Nanobody variants against an HTH araC/xylS-type domain

The target is an HTH araC/xylS-type domain-containing protein from a Verrucomicrobiota bacterium.

Target sequence: MFKKATGISFIDYLSRARVEKSQTLLLNPNSRISEAAFASGFHSMTNFNRAFRRIVGRSPTQFRELLPKLRRSGRNGQ

Starting nanobody, numbered sequentially along the chain: QVQLVESGGGLVQVGGSLRLSCVVSGSFFDLLSVGWYRQAPGKRREMVADIFVLDLKDYAGSVKGRFTISRDNAKKTSYLQMNNVKPEDTGVYYCRLWSGGSYWGQGTQVTVSS

Folding the sequences together gives this model.
């Protein structure tokens, strides 16, 4: 039913939504990766790391390392 | 079913430019993470560039400053702009999509001649 309407399984849809939420939470440099995973609806770091890597193509740690460089250089200009 | 089709490969002179395109079909979601990889004869397939959500980008050191990855989510297309190409850039270029699994295109040949 869900897969027929969307072309993807409900579990795959849910995993992408949770990973997308975790990416938003990881934008905060003070957040812990485990806290972002929990707040996004994951119950184990193993499942979180696996899903994040499959959907984003990087581990949560690797993804976060890209963000600080952009955020530090992205101040509003005068 | 998800399909990726690369285009834009061909012969280019050293120092020249070439733009590769990757059209993704069959994906319900916007392109969250797309990459370009390349393989020279007898070598392993290597990462060239990745683009993530929020247009975050990562490049192999050998192409940084010369290649630019971009994405058009409305067209479900990723681009690799190759500038100032070198002989070592010769190879088959593949696009890659992460979407609950890893999807690859068939590849497009780039040949850099002097």
């Amino acid at each position: 039913m869900f897969k027929k309407a969307t072309g993807i399984s409900f579990i795959d849809y849910l995993s992408r939504a949770r990973v997308e939420k975790s990416q938003t939470l990881l934008l905060n440099p003070n957040s812990r990766i485990s806290e972002a995973a929990f707040a996004s609806g994951f119950h184990s770091m193993t499942n979180f790391n696996r899903a994040f890597r499959r959907i984003v193509g990087r581990s949560p740690t690797q993804f976060r390392e890209l963000l600080p460089k952009l955020r530090r250089s992205g101040r509003n200009g005068q | 079913q998800v399909q990726l089709v690369e285009s834009g490969g061909g012969l280019v002179q050293v120092g020249g430019s070439l733009r590769l395109s990757c059209v993704v079909s069959g994906s319900f979601f916007d392109l969250l993470s797309v990459g370009w990889y390349r393989q020279a004869p007898g070598k392993r397939r290597e990462m060239v560039a990745d683009i993530f959500v929020l247009d975050l980008k990562d490049y192999a050191g050998s192409v940084k400053g010369r290649f630019t990855i971009s994405r058009d989510n409305a067209k479900k297309t990723s681009y690799l702009q190759m500038n100032n190409v070198k002989p070592e850039d010769t190879g088959v270029y593949y696009c890659r999509l992460w979407s609950g699994g890893s999807y690859w295109g068939q590849g497009t040949q780039v040949t850099v001649s002097s």

Every structure here, and every gain, loss or lack of change, is computed rather than measured.

1. What does Asp50→Gln in CDR2 do to the starting nanobody? Result: It is expected to enhance affinity. Asp50 forms a salt bridge with target Arg58, whereas Gln50 hydrogen-bonds to both Arg58 and the backbone of target Val56. An amide can donate as well as accept hydrogen bonds, which may make up for the lost charge. This variant becomes the incumbent, the best design so far.

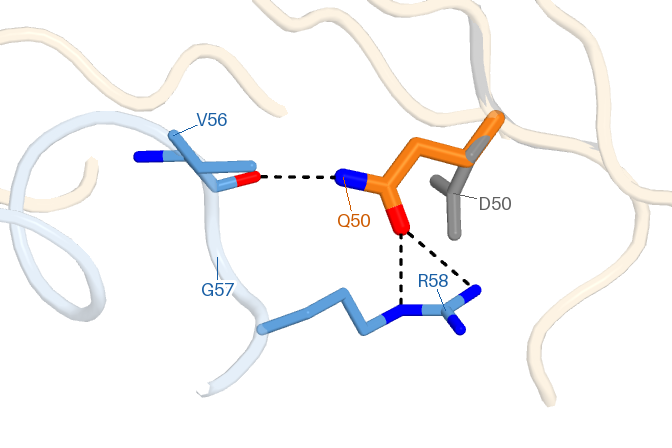
Asp50→Gln near target Val56, Gly57 and Arg58, with the old binder laid onto the new pose, the old side chain gray, the new one orange and target residues blue. Only one of the repeated predictions is pictured each time, with dashes for its possible hydrogen bonds; a bond that most other predictions lack is treated as absent in the text.

2. How does Trp98→Val in CDR3 compare with the incumbent? Result: The predicted loss is large. Trp98 lies against the target from Arg54 through Gly57, and with valine no reliable binding pose emerges. The small side chain probably cannot cover this stretch as the broad indole ring does. Trp98 stays.

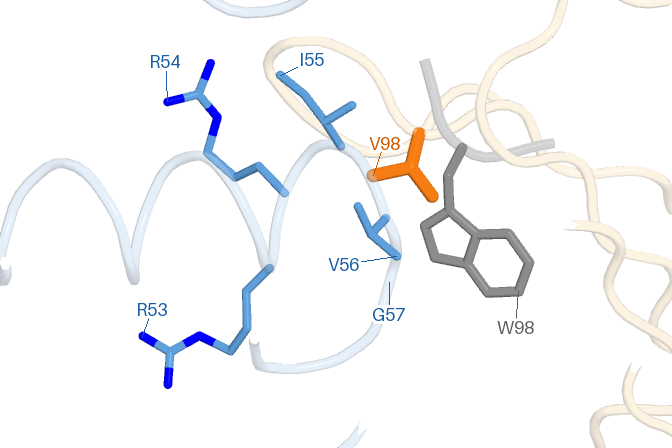
Trp98→Val beside target residues Arg53 through Gly57.

3. What follows from Phe29→Leu in CDR1? Result: The variant comes out ahead in the prediction. Both side chains rest against target Ile8, Tyr13 and Arg16. Elsewhere, binder Ser27 and Gly101 gain hydrogen bonds to the backbones of target Thr6 and Arg54, respectively, although binder Asp58 loses a salt bridge to target Lys69. Leucine may let the loops settle differently while preserving the hydrophobic contact. Leu29 is carried forward.

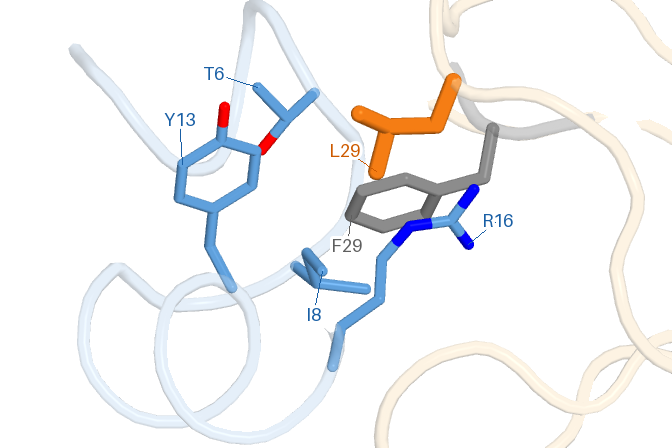
Phe29→Leu among target Thr6, Ile8, Tyr13 and Arg16.

4. With Leu29 in place, what is the effect of Trp98→Val? Result: It is predicted to diminish binding sharply. The tryptophan still covers target Arg54 through Gly57, and the valine variant again lacks a dependable pose. Seeing this in both backgrounds suggests that the ring is an anchor, and the incumbent keeps it.

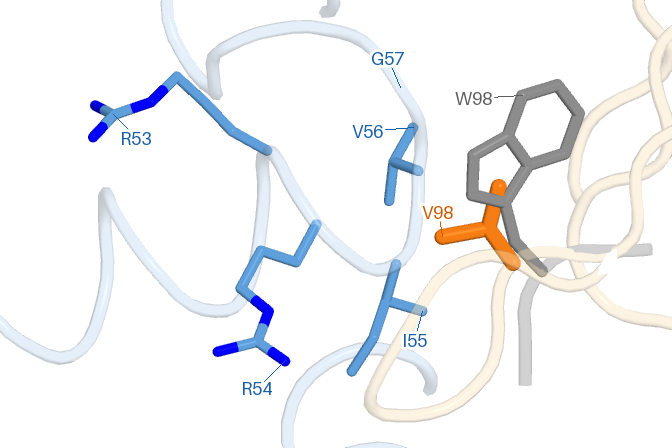
Trp98→Val with target Arg53, Arg54, Ile55, Val56 and Gly57.

5. How does Leu29→Met fare? Result: The predicted effect is negative. Methionine still meets target Tyr13 and Arg16 but misses Ile8, and the backbone hydrogen bonds from binder Gly100 and Gly101 to target Arg54 disappear. Its flexible, unbranched chain may fit this patch less snugly. Leu29 remains.

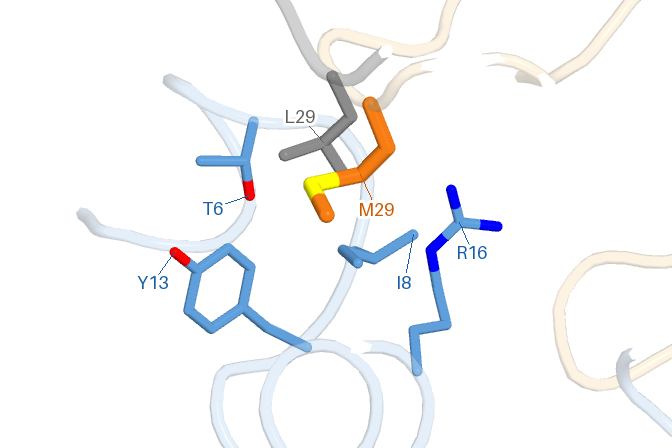
Leu29→Met near target Thr6, Ile8, Tyr13 and Arg16.

6. What happens with Asp30→Tyr + Leu54→Phe + Ser99→Gln, one mutation in each CDR? Result: Together they give a predicted gain. Binder Leu54 contacts target Leu27, while the larger Phe54 also reaches the helical residues Gln23, Thr24 and Phe63. Gln99 hydrogen-bonds to the backbone of target Thr6 and leans on Ile8, where serine made only glancing contact. Tyr30 retains the backbone hydrogen bond to target Arg16. The wider coverage may help, but no mutation can be credited alone. All three enter the incumbent.

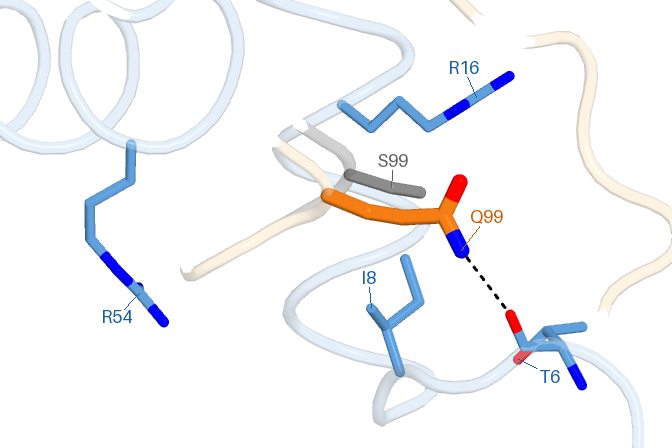
Ser99→Gln with target Thr6, Ile8, Arg16 and Arg54.

7. What about Leu29→Phe + Gln50→Asp + Phe54→Trp? Result: The combination is predicted to boost binding. Trp54 keeps the partners of Phe54 and adds target Leu67. Asp50 trades the glutamine's hydrogen bonds for a salt bridge and packing with target Arg58. Phe29 holds target Ile8, Tyr13 and Arg16, while Thr6 passes from position 29 to binder Phe28. Two of these mutations reverse earlier predicted gains, so either tryptophan outweighs their cost or their value depends on context. This variant is the new incumbent.

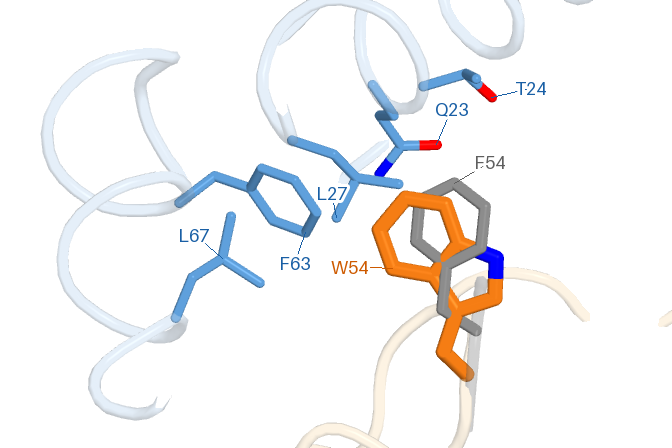
Phe54→Trp against target Gln23, Thr24, Leu27, Phe63 and Leu67.

8. Where does Ser33→Ile + Gln99→Glu + Gly101→Tyr land? Result: It comes out far behind in the prediction. Glu99 forms a salt bridge with target Arg16, which Gln99 only grazes in the incumbent. However, Ile33 lacks serine's hydrogen bond to the target Val56 backbone, and Tyr101 loses glycine's backbone bond to target Arg54. Binder Phe28 and Phe29 also leave target Tyr13. The new charge pair apparently cannot offset these losses, and the set is dropped.

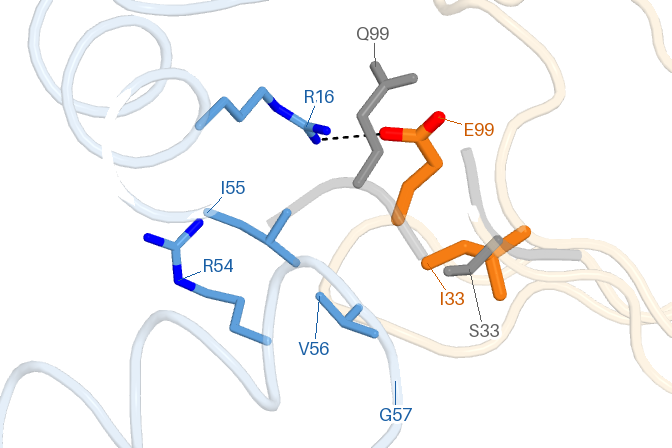
Ser33→Ile and Gln99→Glu near target Arg16 and Arg54 through Gly57.

9. What does Phe52→Ile in CDR2 do? Result: It is expected to reduce affinity greatly. Phe52 sits against target Val56, Arg58 and Leu66, but the isoleucine variant cannot be placed with confidence. Hydrophobicity alone seems insufficient, perhaps because bridging these residues takes a broad, flat ring. Phe52 is retained.

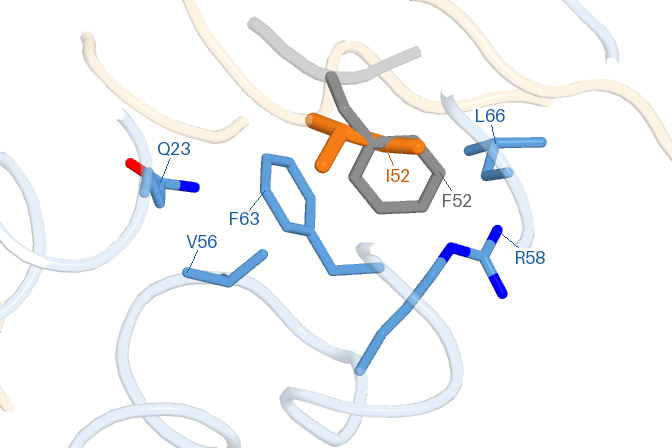
Phe52→Ile with target Gln23, Val56, Arg58, Phe63 and Leu66.

10. And Phe52→His? Result: The predicted effect is strongly negative, and no trustworthy pose is found. Histidine is flat but smaller and more polar, probably a poor match for target Val56 and Leu66. Taken with isoleucine, this suggests that the site needs both ring shape and nonpolar surface. The incumbent stands.

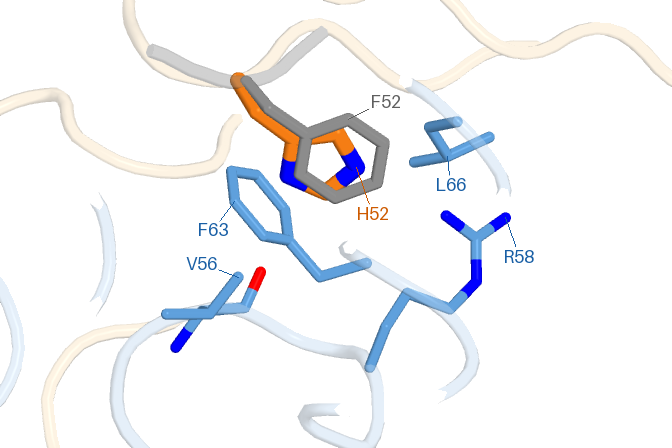
Phe52→His, laid onto the earlier pose, near target Val56, Arg58, Phe63 and Leu66.

11. How does Phe28→Ala + Phe29→Tyr + Asp50→Arg compare? Result: A large loss is predicted. Alanine removes the ring lying on target Thr6 and Tyr13, tyrosine adds a hydroxyl to the ring by target Ile8, and arginine puts a positive charge where Asp50 pairs with target Arg58. Any of these could hurt, and without a credible pose the causes remain guesses. None is kept.

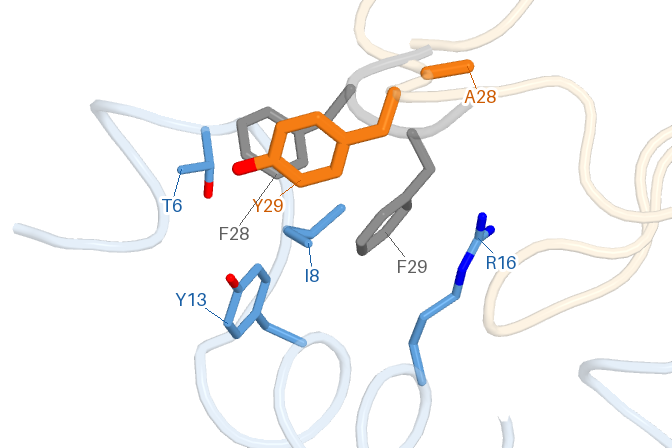
Phe28→Ala and Phe29→Tyr, laid onto the earlier pose, with target Thr6, Ile8, Tyr13 and Arg16.

12. What is the effect of Gly100→Lys in CDR3? Result: This variant comes out behind in the prediction. Lysine gains a salt bridge with target Asp12 and still bonds to target Arg54, but the backbone-to-backbone link with that residue is lost. Binder Phe28 also slips off target Tyr13. Glycine may permit a loop shape worth more than the added charge pair, and it stays.

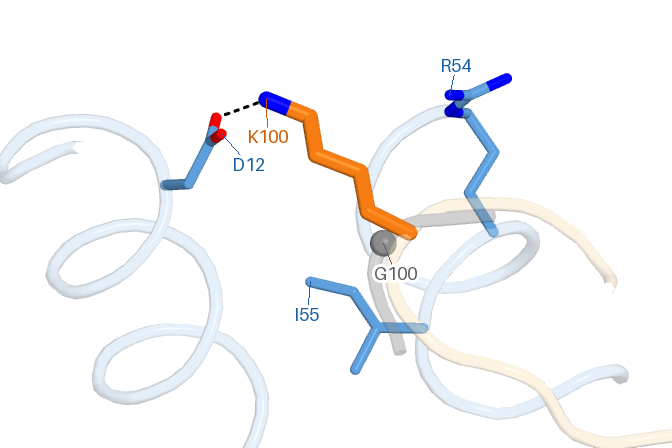
Gly100→Lys near target Asp12, Arg54 and Ile55.

13. What follows from Trp54→Val? Result: The mutation is predicted to diminish binding markedly. Valine still touches target Gln23, Leu27 and Phe63 but no longer reaches Thr24 or Leu67. The pose shifts, and binder Tyr30 and Ser33 lose their hydrogen bonds to target Arg16 and Val56, respectively. Bulk here seems to help position the whole nanobody, so Trp54 remains.

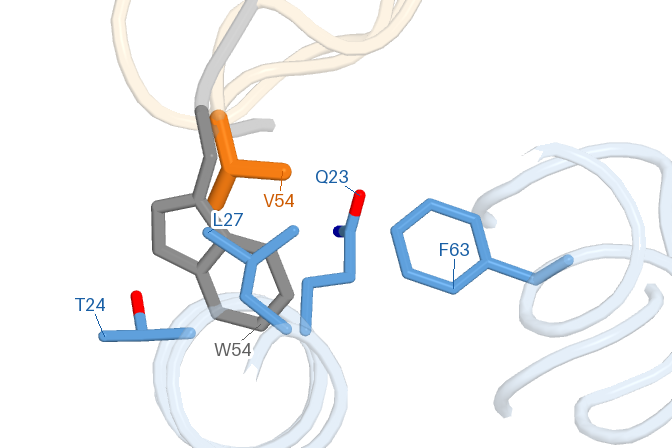
Trp54→Val, with the old binder laid onto the new pose, beside target Gln23, Thr24, Leu27 and Phe63.

14. How does Tyr30→Arg + Val53→Thr + Gln99→Lys fare? Result: It is expected to reduce affinity substantially. Tyr30 hydrogen-bonds to target Arg16 and Glu20, whereas Arg30 finds no lasting partner. Thr53 touches target Phe63 as valine does, and Lys99, like glutamine, only skims the target. Binder Phe28 and Phe29 also lose packing. Added positive charge near target Arg16 and Arg54 may be unfavorable, though the mutations are not separated. The incumbent is unchanged.

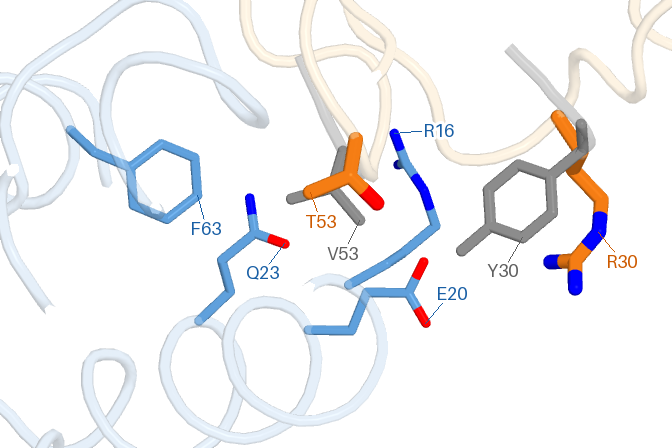
Val53→Thr and Tyr30→Arg with target Arg16, Glu20, Gln23 and Phe63.

15. What happens with Phe29→Ile + Asp58→Tyr + Gly100→Asp? Result: The variant falls far behind in the prediction and has no reliable pose. Tyrosine removes the charge that binder Asp58 offers target Arg58. Isoleucine reshapes the side chain facing target Tyr13, and aspartate may constrain the backbone that bonds to target Arg54. Their separate costs are unknown, and all are discarded.

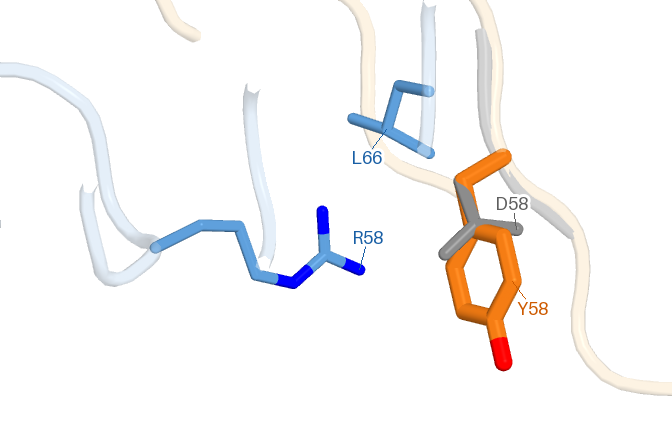
Asp58→Tyr, laid onto the earlier pose, near target Arg58 and Leu66.

16. What does Leu56→Tyr in CDR2 bring? Result: It brings a predicted loss. Leucine contacts target Phe63 and Leu67, while tyrosine lies against Leu67 and Pro68. Binder Trp54 loses Phe63 as well, and CDR1 gives up some packing. The larger ring may not fit alongside the tryptophan. Leu56 stays.

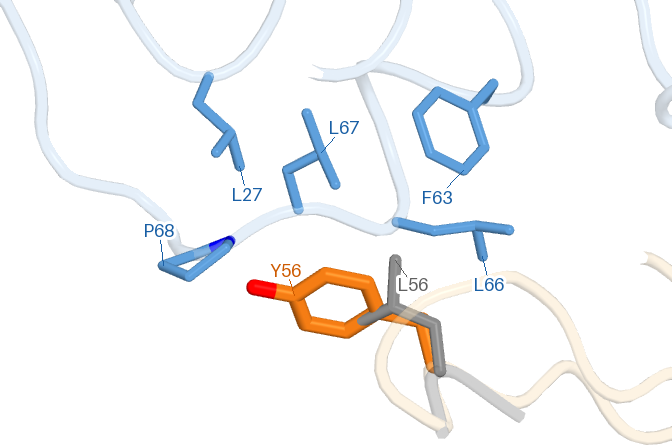
Leu56→Tyr with target Leu27, Phe63, Leu66, Leu67 and Pro68.

17. How does Phe29→Gln compare? Result: It is predicted to diminish binding severely. Glutamine makes no persistent contact where phenylalanine meets target Ile8, Tyr13 and Arg16, and neighboring binder Phe28 loses its packing too. A polar amide seems unsuited to this largely nonpolar contact. The incumbent keeps Phe29.

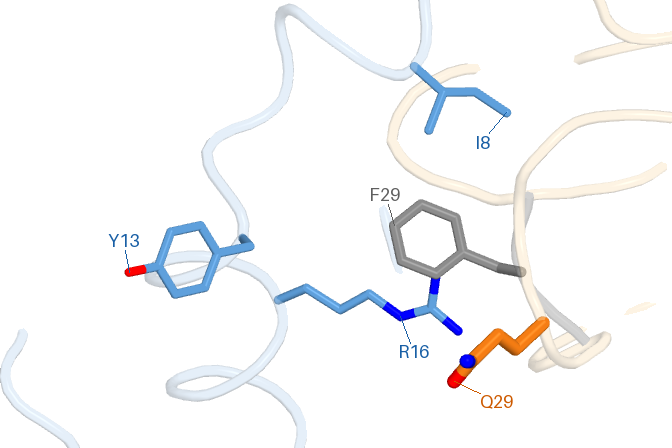
Phe29→Gln near target Ile8, Tyr13 and Arg16.

18. And Phe29→Trp? Result: The predicted effect is negative. Tryptophan retains target Tyr13 and Arg16 but, like methionine, misses Ile8. Binder Phe28 loses its packing, and Tyr30 its backbone bond to Arg16. The indole may be too bulky to seat without disturbing CDR1, and it is not adopted.

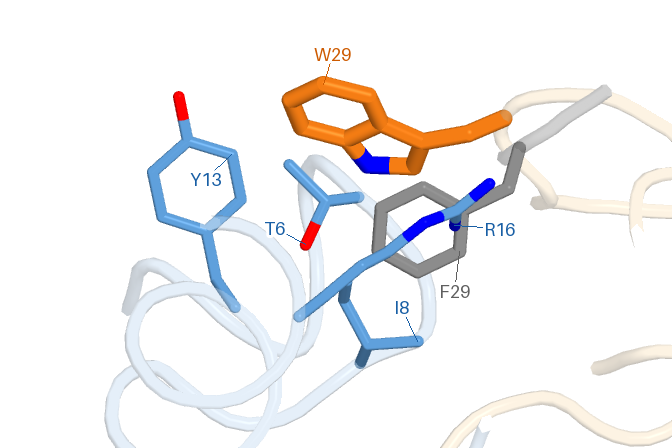
Phe29→Trp among target Thr6, Ile8, Tyr13 and Arg16.

The best design overall is variant 7, which differs from the start by Asp30→Tyr + Leu54→Trp + Ser99→Gln. It comes out far ahead of the starting nanobody in the prediction, and its interface is modelled with confidence.

Final sequence: QVQLVESGGGLVQVGGSLRLSCVVSGSFFYLLSVGWYRQAPGKRREMVADIFVWDLKDYAGSVKGRFTISRDNAKKTSYLQMNNVKPEDTGVYYCRLWQGGSYWGQGTQVTVSS

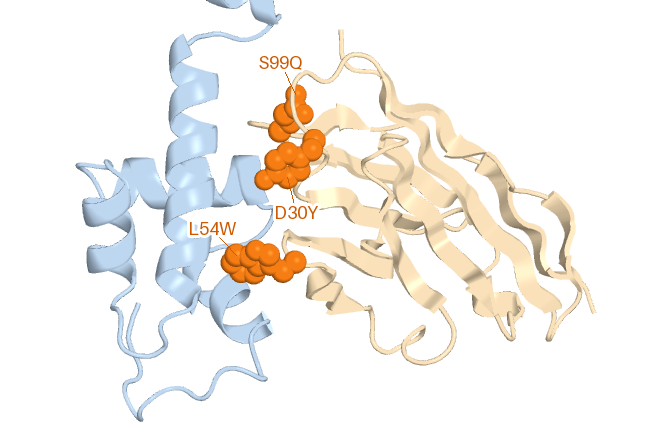
The whole final complex, with the target pale blue, the binder pale orange and the side chains that differ from the start as orange spheres.

For this target, the predictions favor aromatic anchors on the binder: Trp98 over target Arg54 through Gly57, Phe52 between target Val56, Arg58 and Leu66, and Trp54 across the patch around target Leu27 and Phe63, with binder Leu56 beside it. Next to binder Phe28, position 29 does best with leucine or phenylalanine, which reach target Ile8 as well as Tyr13 and Arg16.

The favored designs also supply polar partners: binder Asp58 and either aspartate or glutamine at 50 for target Arg58, Ser33 for the target Val56 backbone, Tyr30 for target Arg16 and Glu20, and Gly100 and Gly101 for target Arg54. Of these, only positions 50 and 100 are tested alone. The predictions argue against shrinking the anchors, making 29 or 52 polar, putting methionine or tryptophan at 29 or tyrosine at 56, and adding salt bridges at the expense of backbone hydrogen bonds.